The target is the UmuC domain of DNA polymerase IV from Picrophilus torridus. Its binding site consists of an exposed β-strand edge and a neighbouring helical surface rich in acidic residues.

Target sequence: IMLIDFDYFFAQVEEINDPSLKGKPVVVSVYSGRNERSGAVATSNYEARALGIKSGMPLYRALEIGKNRAVFLPIRKDFYQKYSDKIMDIISEYSEKMEIASIDEAYIDIDGNDCKIGIANEIKNRILNETGIKVSIGIGINKVIAKMAAEMAKPNGIKCISADETGEFLNNIKINDIPGIG

Starting minibinder, 93 residues: MELEERIKEVVRKIFEENRDVLGEKAGFPFDVQLRINHDGIPALAIYMREPGGERPSYLASIKLDPNVSYKNDEETLEAVAIRLREFFERERQ

Every structure and outcome described here was computed, and none rests on a binding measurement.

In the starting model, Ser57, Leu59 and Ser61 on the binder's third strand formed backbone hydrogen bonds with the target's Ile100, Met98 and Glu96. The binder's first two strands faced target Asp89, Ser92 and Glu93, while its second helix lay against target Glu96 and Lys97. Each round mutated the parent, meaning the best binder up to that point.

Round 1 tried R90E in the second helix, and computed binding hardly moved, so the parent stayed. Binder Arg90 had formed a salt bridge with target Glu96, and glutamate put two negative charges close together instead. Tolerance of that reversal suggests the bridge contributed little, as is common for charge pairs exposed to water.

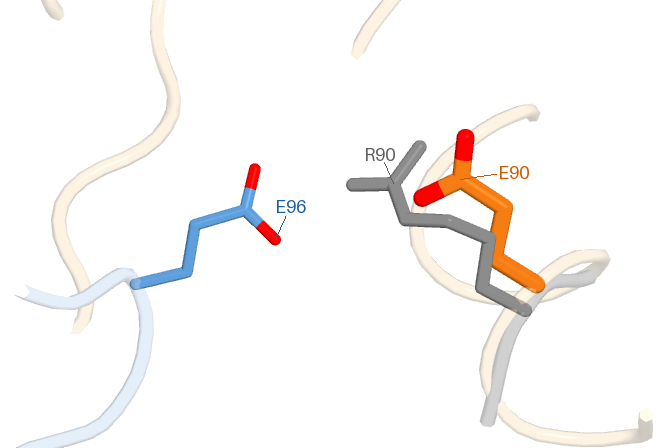
R90E beside target Glu96, with the old side chain in gray, the new one in orange and the target in blue. Only one of the repeated predictions is pictured each time, with dashes for its possible hydrogen bonds; the text goes by what most predictions agree on, which may be fewer bonds.

Round 2, L59V in the third strand, scored below the parent and was dropped. Leucine had rested against target Ser92 and Met98; valine kept the backbone bond and touched Met98 and Ile100. Binder Arg35 also lost its salt bridge to target Asp89, and binder Ser61 its packing against target Ser92, which may account for the cost.

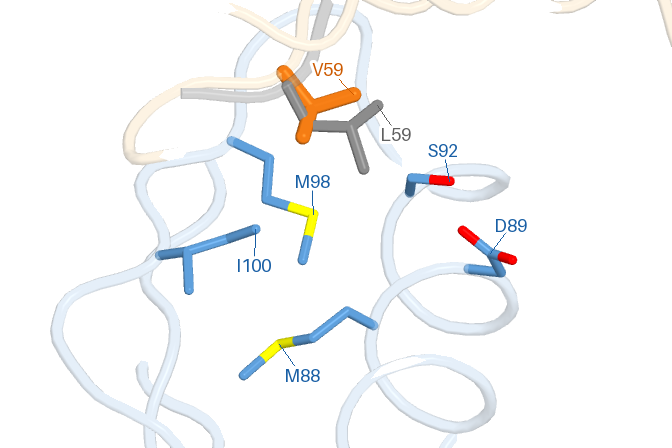
L59V among target Met88, Asp89, Ser92, Met98 and Ile100.

In round 3, S57T on the same strand gave a large predicted loss and was discarded. The backbone bond to target Ile100 survived, and binder Pro56 gained contact with that residue, while binder Glu91 stopped packing against target Lys97. These modest shifts do not explain so large a drop, though threonine's extra methyl group may fit poorly where the strands pair.

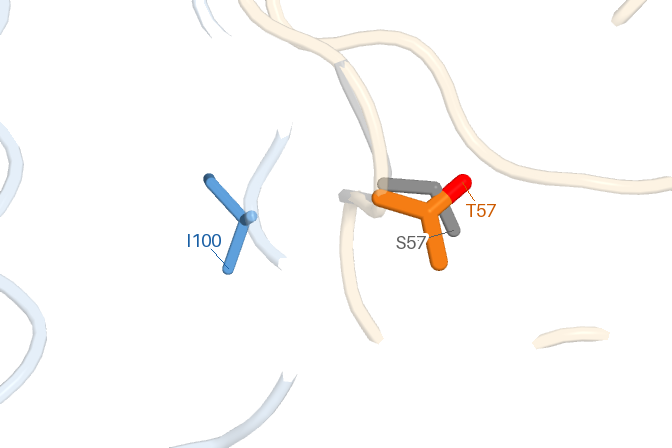
S57T next to target Ile100.

Round 4 combined F28W/Y47K, and computed binding went up, making this the new parent. On the binder's second strand, Tyr47 had hydrogen-bonded to target Asp89, and lysine replaced that bond with a salt bridge. Binder position 28, in a loop, had no lasting target contact with either side chain. A positive charge is a plausible match for the acidic helix, but the mutations came together, so neither can take the credit.

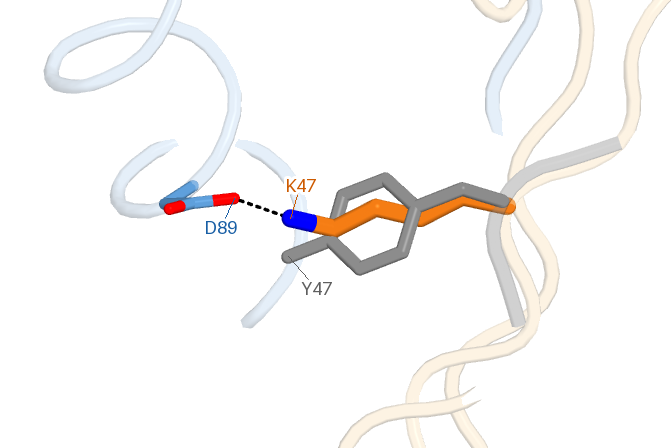
Y47K facing target Asp89.

Round 5 applied L59V to this new parent and produced a predicted gain, which was carried forward. Here leucine had packed only against target Ser92, and valine shifted that contact to target Met98 while keeping the backbone bond. Valine suits β-strands, but that was equally true in round 2. One possible difference is that this parent had already lost the Met98 packing, which valine could now restore. A mutation's effect can reverse when its background changes.

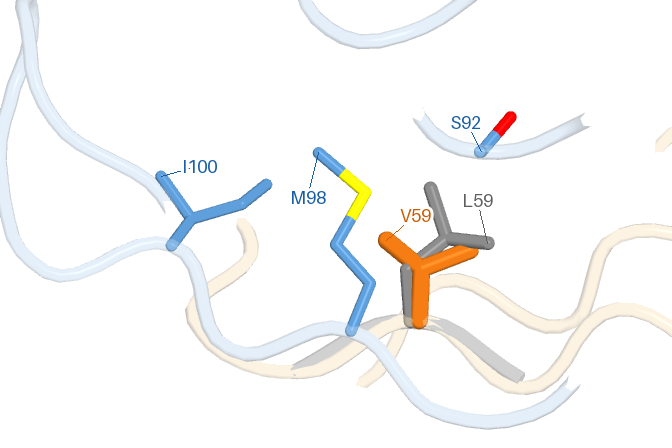
L59V with target Ser92, Met98 and Ile100.

Q33N, in round 6, scored level with the parent and was not kept. Gln33 on the binder's first strand only grazed target Asp89, so little was given up when the shorter asparagine made no persistent contact.

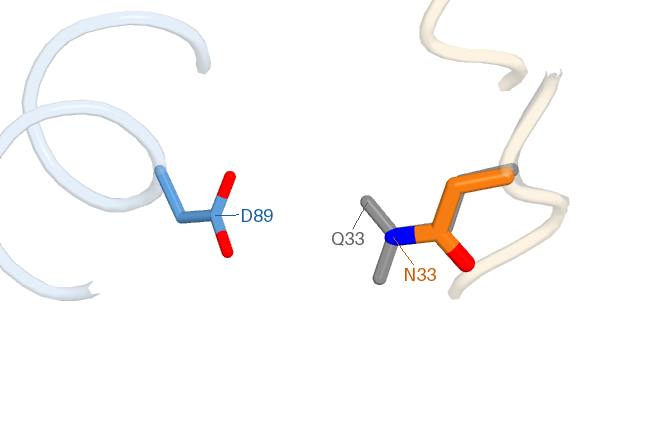
Q33N near target Asp89.

Round 7 tried S57Y/F87K, which scored far below the parent and was rejected. Tyrosine kept the backbone bond, packed against target Glu99 and Ile100, and hydrogen-bonded to Glu99. In the binder's second helix, Phe87 had covered target Glu96 and Lys97, whereas lysine touched only Glu96. Binder Arg55 also lost its hold on target Gln81 and Asp85. Either mutation could be responsible, and tyrosine's added contacts did not rescue the pair.

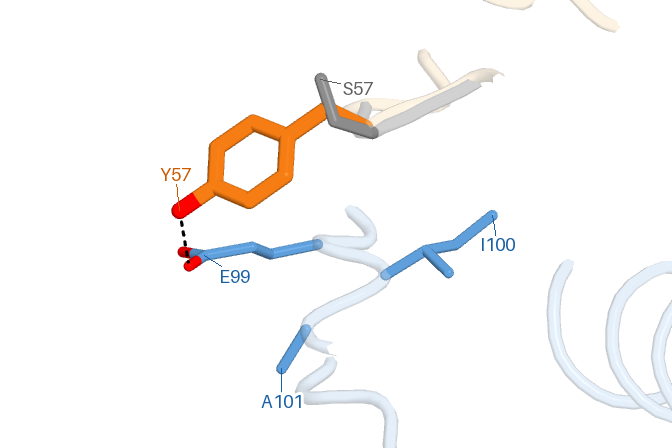
S57Y alongside target Glu99, Ile100 and Ala101.

With Q33Y/Y58F in round 8, computed binding was essentially unchanged, and the parent stood. Binder Tyr33 found no regular partner. On the third strand, the ring at position 58 moved its packing from target Glu99 to Lys97 and Met98. Binder His38 and Arg55 gained contacts with target Tyr94 and Gln81, respectively, to no net advantage.

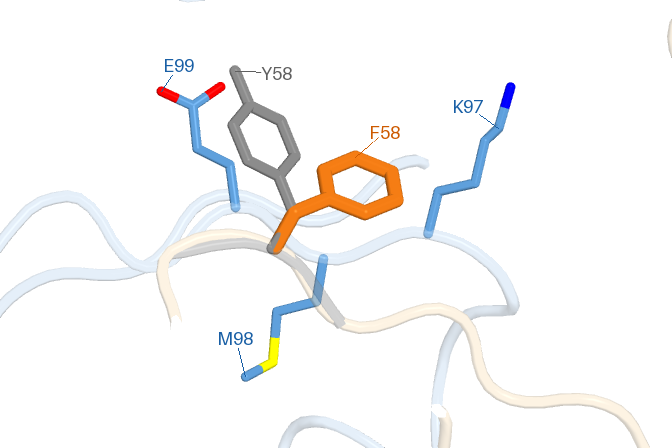
Y58F with target Lys97, Met98 and Glu99.

Round 9 introduced A60I, a slight predicted gain that joined the parent. Both alanine and isoleucine only brushed target Glu96, so the contacts offer no explanation. A β-branched residue may have steadied the binder's third strand.

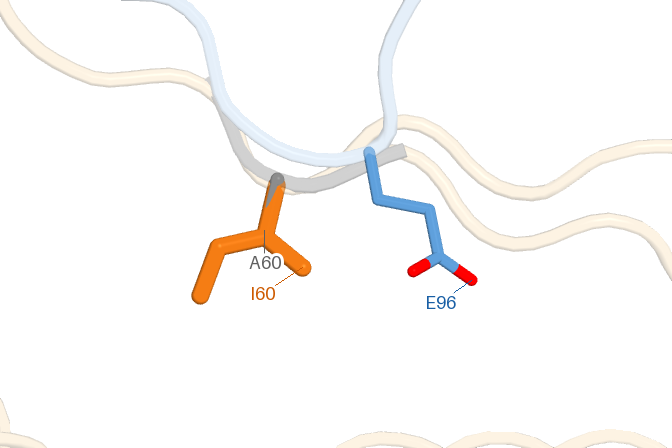
A60I near target Glu96.

In round 10, R35L sent computed binding down and was set aside. Arg35 on the binder's first strand had hydrogen-bonded to target Ser92, while leucine made no lasting contact. A hydrophobic side chain may be poorly suited to this polar face of the target helix.

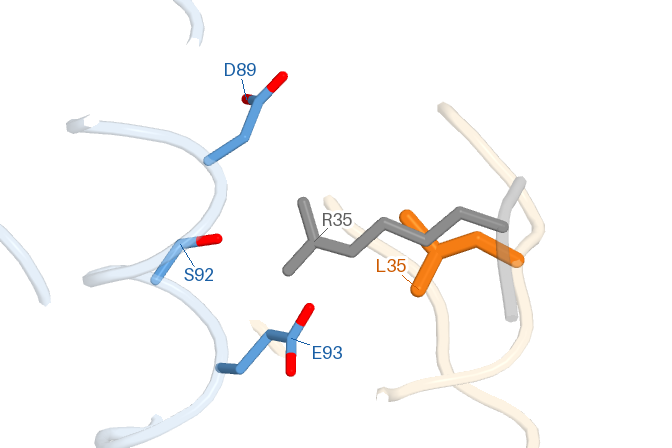
R35L opposite target Asp89, Ser92 and Glu93.

Round 11, the reversion K47Y, scored about the same as the parent, so lysine remained. The salt bridge to target Asp89 became a hydrogen bond again, and binder Val59 gained contact with target Ile100. The charge therefore seemed dispensable in this background. That leaves room for a contribution from binder Trp28 in round 4, although it was never tested alone.

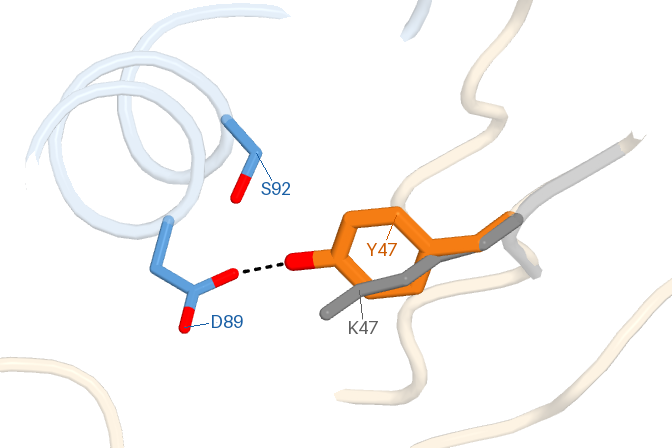
K47Y with target Asp89 and Ser92.

Round 12 paired R55T/E91W, with no appreciable predicted effect, and neither was retained. The binder's loop residue Arg55 had a hydrogen bond to target Gln81 and a salt bridge to target Asp85; threonine merely lay against Gln81. In the second helix, tryptophan preserved the packing of binder Glu91 against target Lys97 but not its salt bridge. Both bridges appeared expendable, unless one mutation compensated for the other.

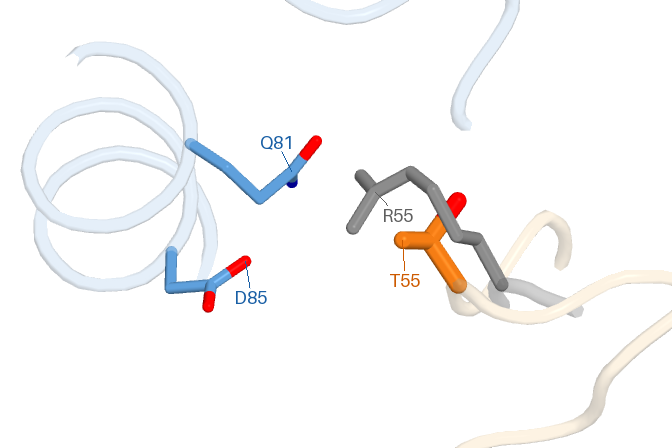
R55T beside target Gln81 and Asp85.

R35D followed in round 13 and left computed binding about where it was, so the parent was unchanged. Like leucine, aspartate gave up the hydrogen bond to target Ser92. Losing that bond is thus unlikely to explain round 10 by itself. A preference for a polar residue at binder position 35 fits all three side chains better.

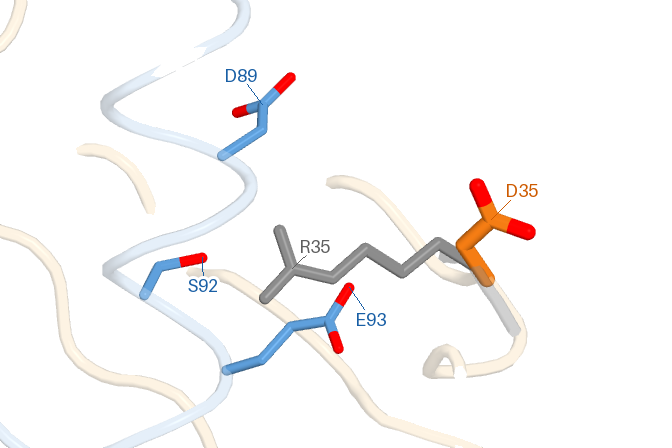
R35D facing target Asp89, Ser92 and Glu93.

Round 14 tested I41T, which was predicted to be neutral and was not adopted. Neither side chain at this second-strand position engaged the target consistently.

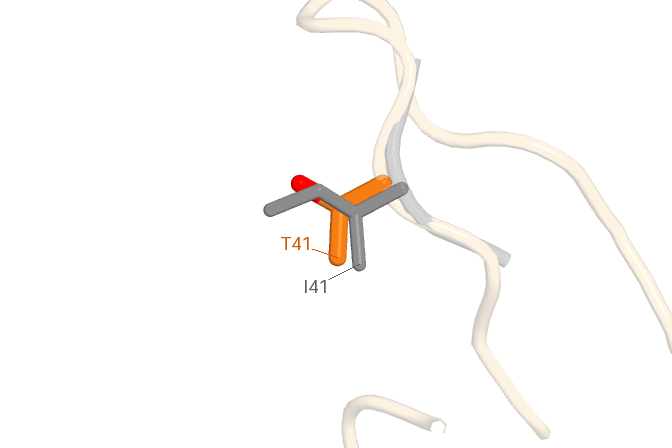
I41T, with no target residue near enough to be drawn.

In round 15, S57W was expected to hurt binding, and serine stayed. The backbone bond to target Ile100 persisted, but the large ring added no contact, and binder Arg55 shifted its packing from target Gln81 to Ser102. Every design with a larger residue at binder position 57 had scored below its parent, suggesting that bulk there disturbs the local fit.

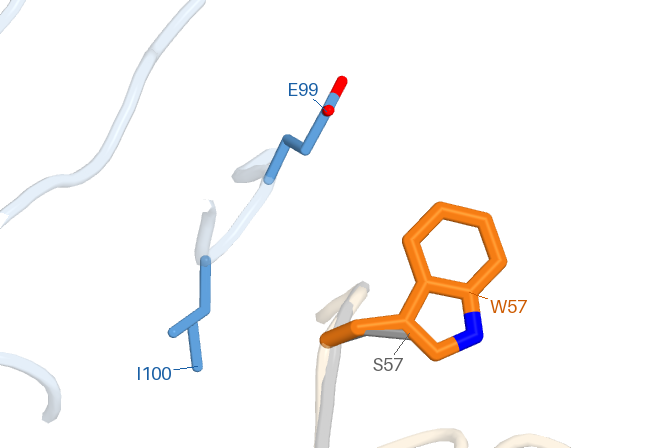
S57W next to target Glu99 and Ile100.

Round 16, E91D, scored on a par with the parent and was not carried forward. The shorter acid kept the salt bridge to target Lys97 but no longer packed against it, and binder Val59 lost its side-chain contact with target Met98. Neither packing contact seemed essential here, a reason for caution about the explanation offered for round 5.

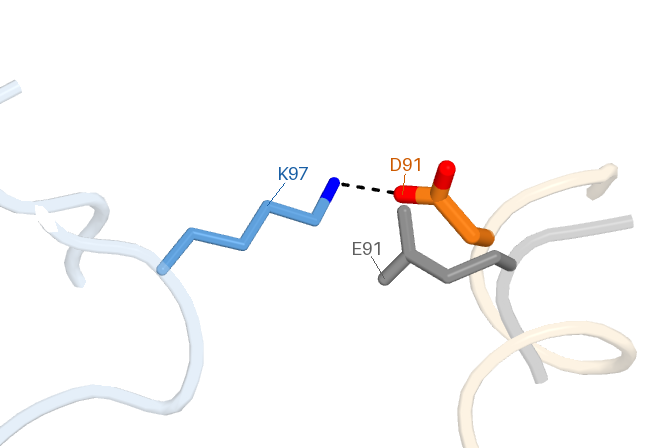
E91D beside target Lys97.

Round 17 tried S61K on the third strand, a predicted loss that was rejected. Serine's hydroxyl had hydrogen-bonded to the backbone of target Ser92. Lysine kept the pairing with target Glu96, packed against both residues and formed a different hydrogen bond to Ser92. Meanwhile, binder Arg35 swapped target Ser92 for a salt bridge with Asp89, and binder Tyr58 lost contact with target Met98. The long side chain probably crowded a spot that serine fitted neatly.

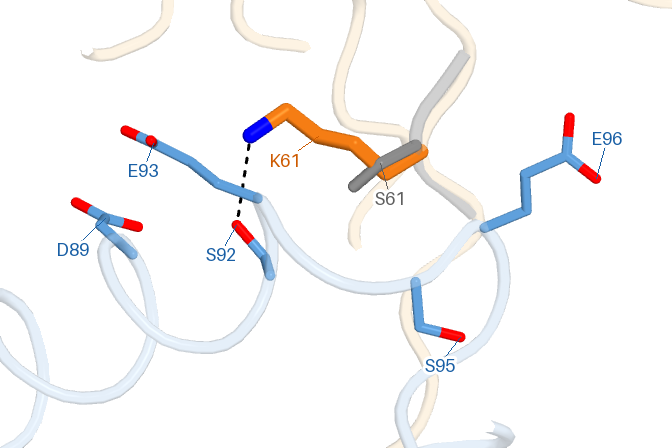
S61K among target Asp89, Ser92, Glu93, Ser95 and Glu96.

The best design overall was the one from round 9, carrying F28W/Y47K/L59V/A60I. It scored far above the start in predicted binding, and its interface was modelled with confidence.

Final sequence: MELEERIKEVVRKIFEENRDVLGEKAGWPFDVQLRINHDGIPALAIKMREPGGERPSYVISIKLDPNVSYKNDEETLEAVAIRLREFFERERQ

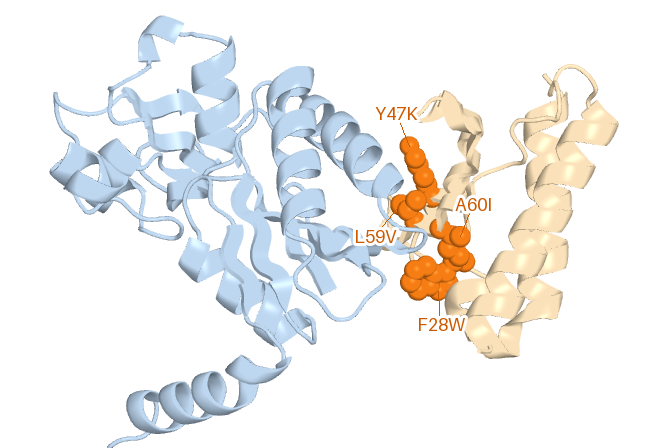
The final complex, with the target in pale blue, the binder in pale orange and the side chains that differ from the start as orange spheres.

The predictions favor a binder whose strand pairs with target Ile100, Met98 and Glu96 through positions 57, 59 and 61. Small serines were preferred at 57 and 61. Between them, valine at 59 helped only once F28W/Y47K was present, and isoleucine at 60 added a little. Facing the target helix, the models favor a polar residue at binder position 35 and accept either lysine or tyrosine at 47 as a partner for target Asp89.

Aromatic rings at binder positions 58 and 87 covered the target stretch from Glu96 to Glu99, though neither was tested alone. The salt bridges from binder positions 55, 90 and 91 appeared replaceable, and positions 33 and 41 were tolerant. The changes to avoid are added bulk at 57, a long side chain such as lysine at 61, and a hydrophobic one such as leucine at 35.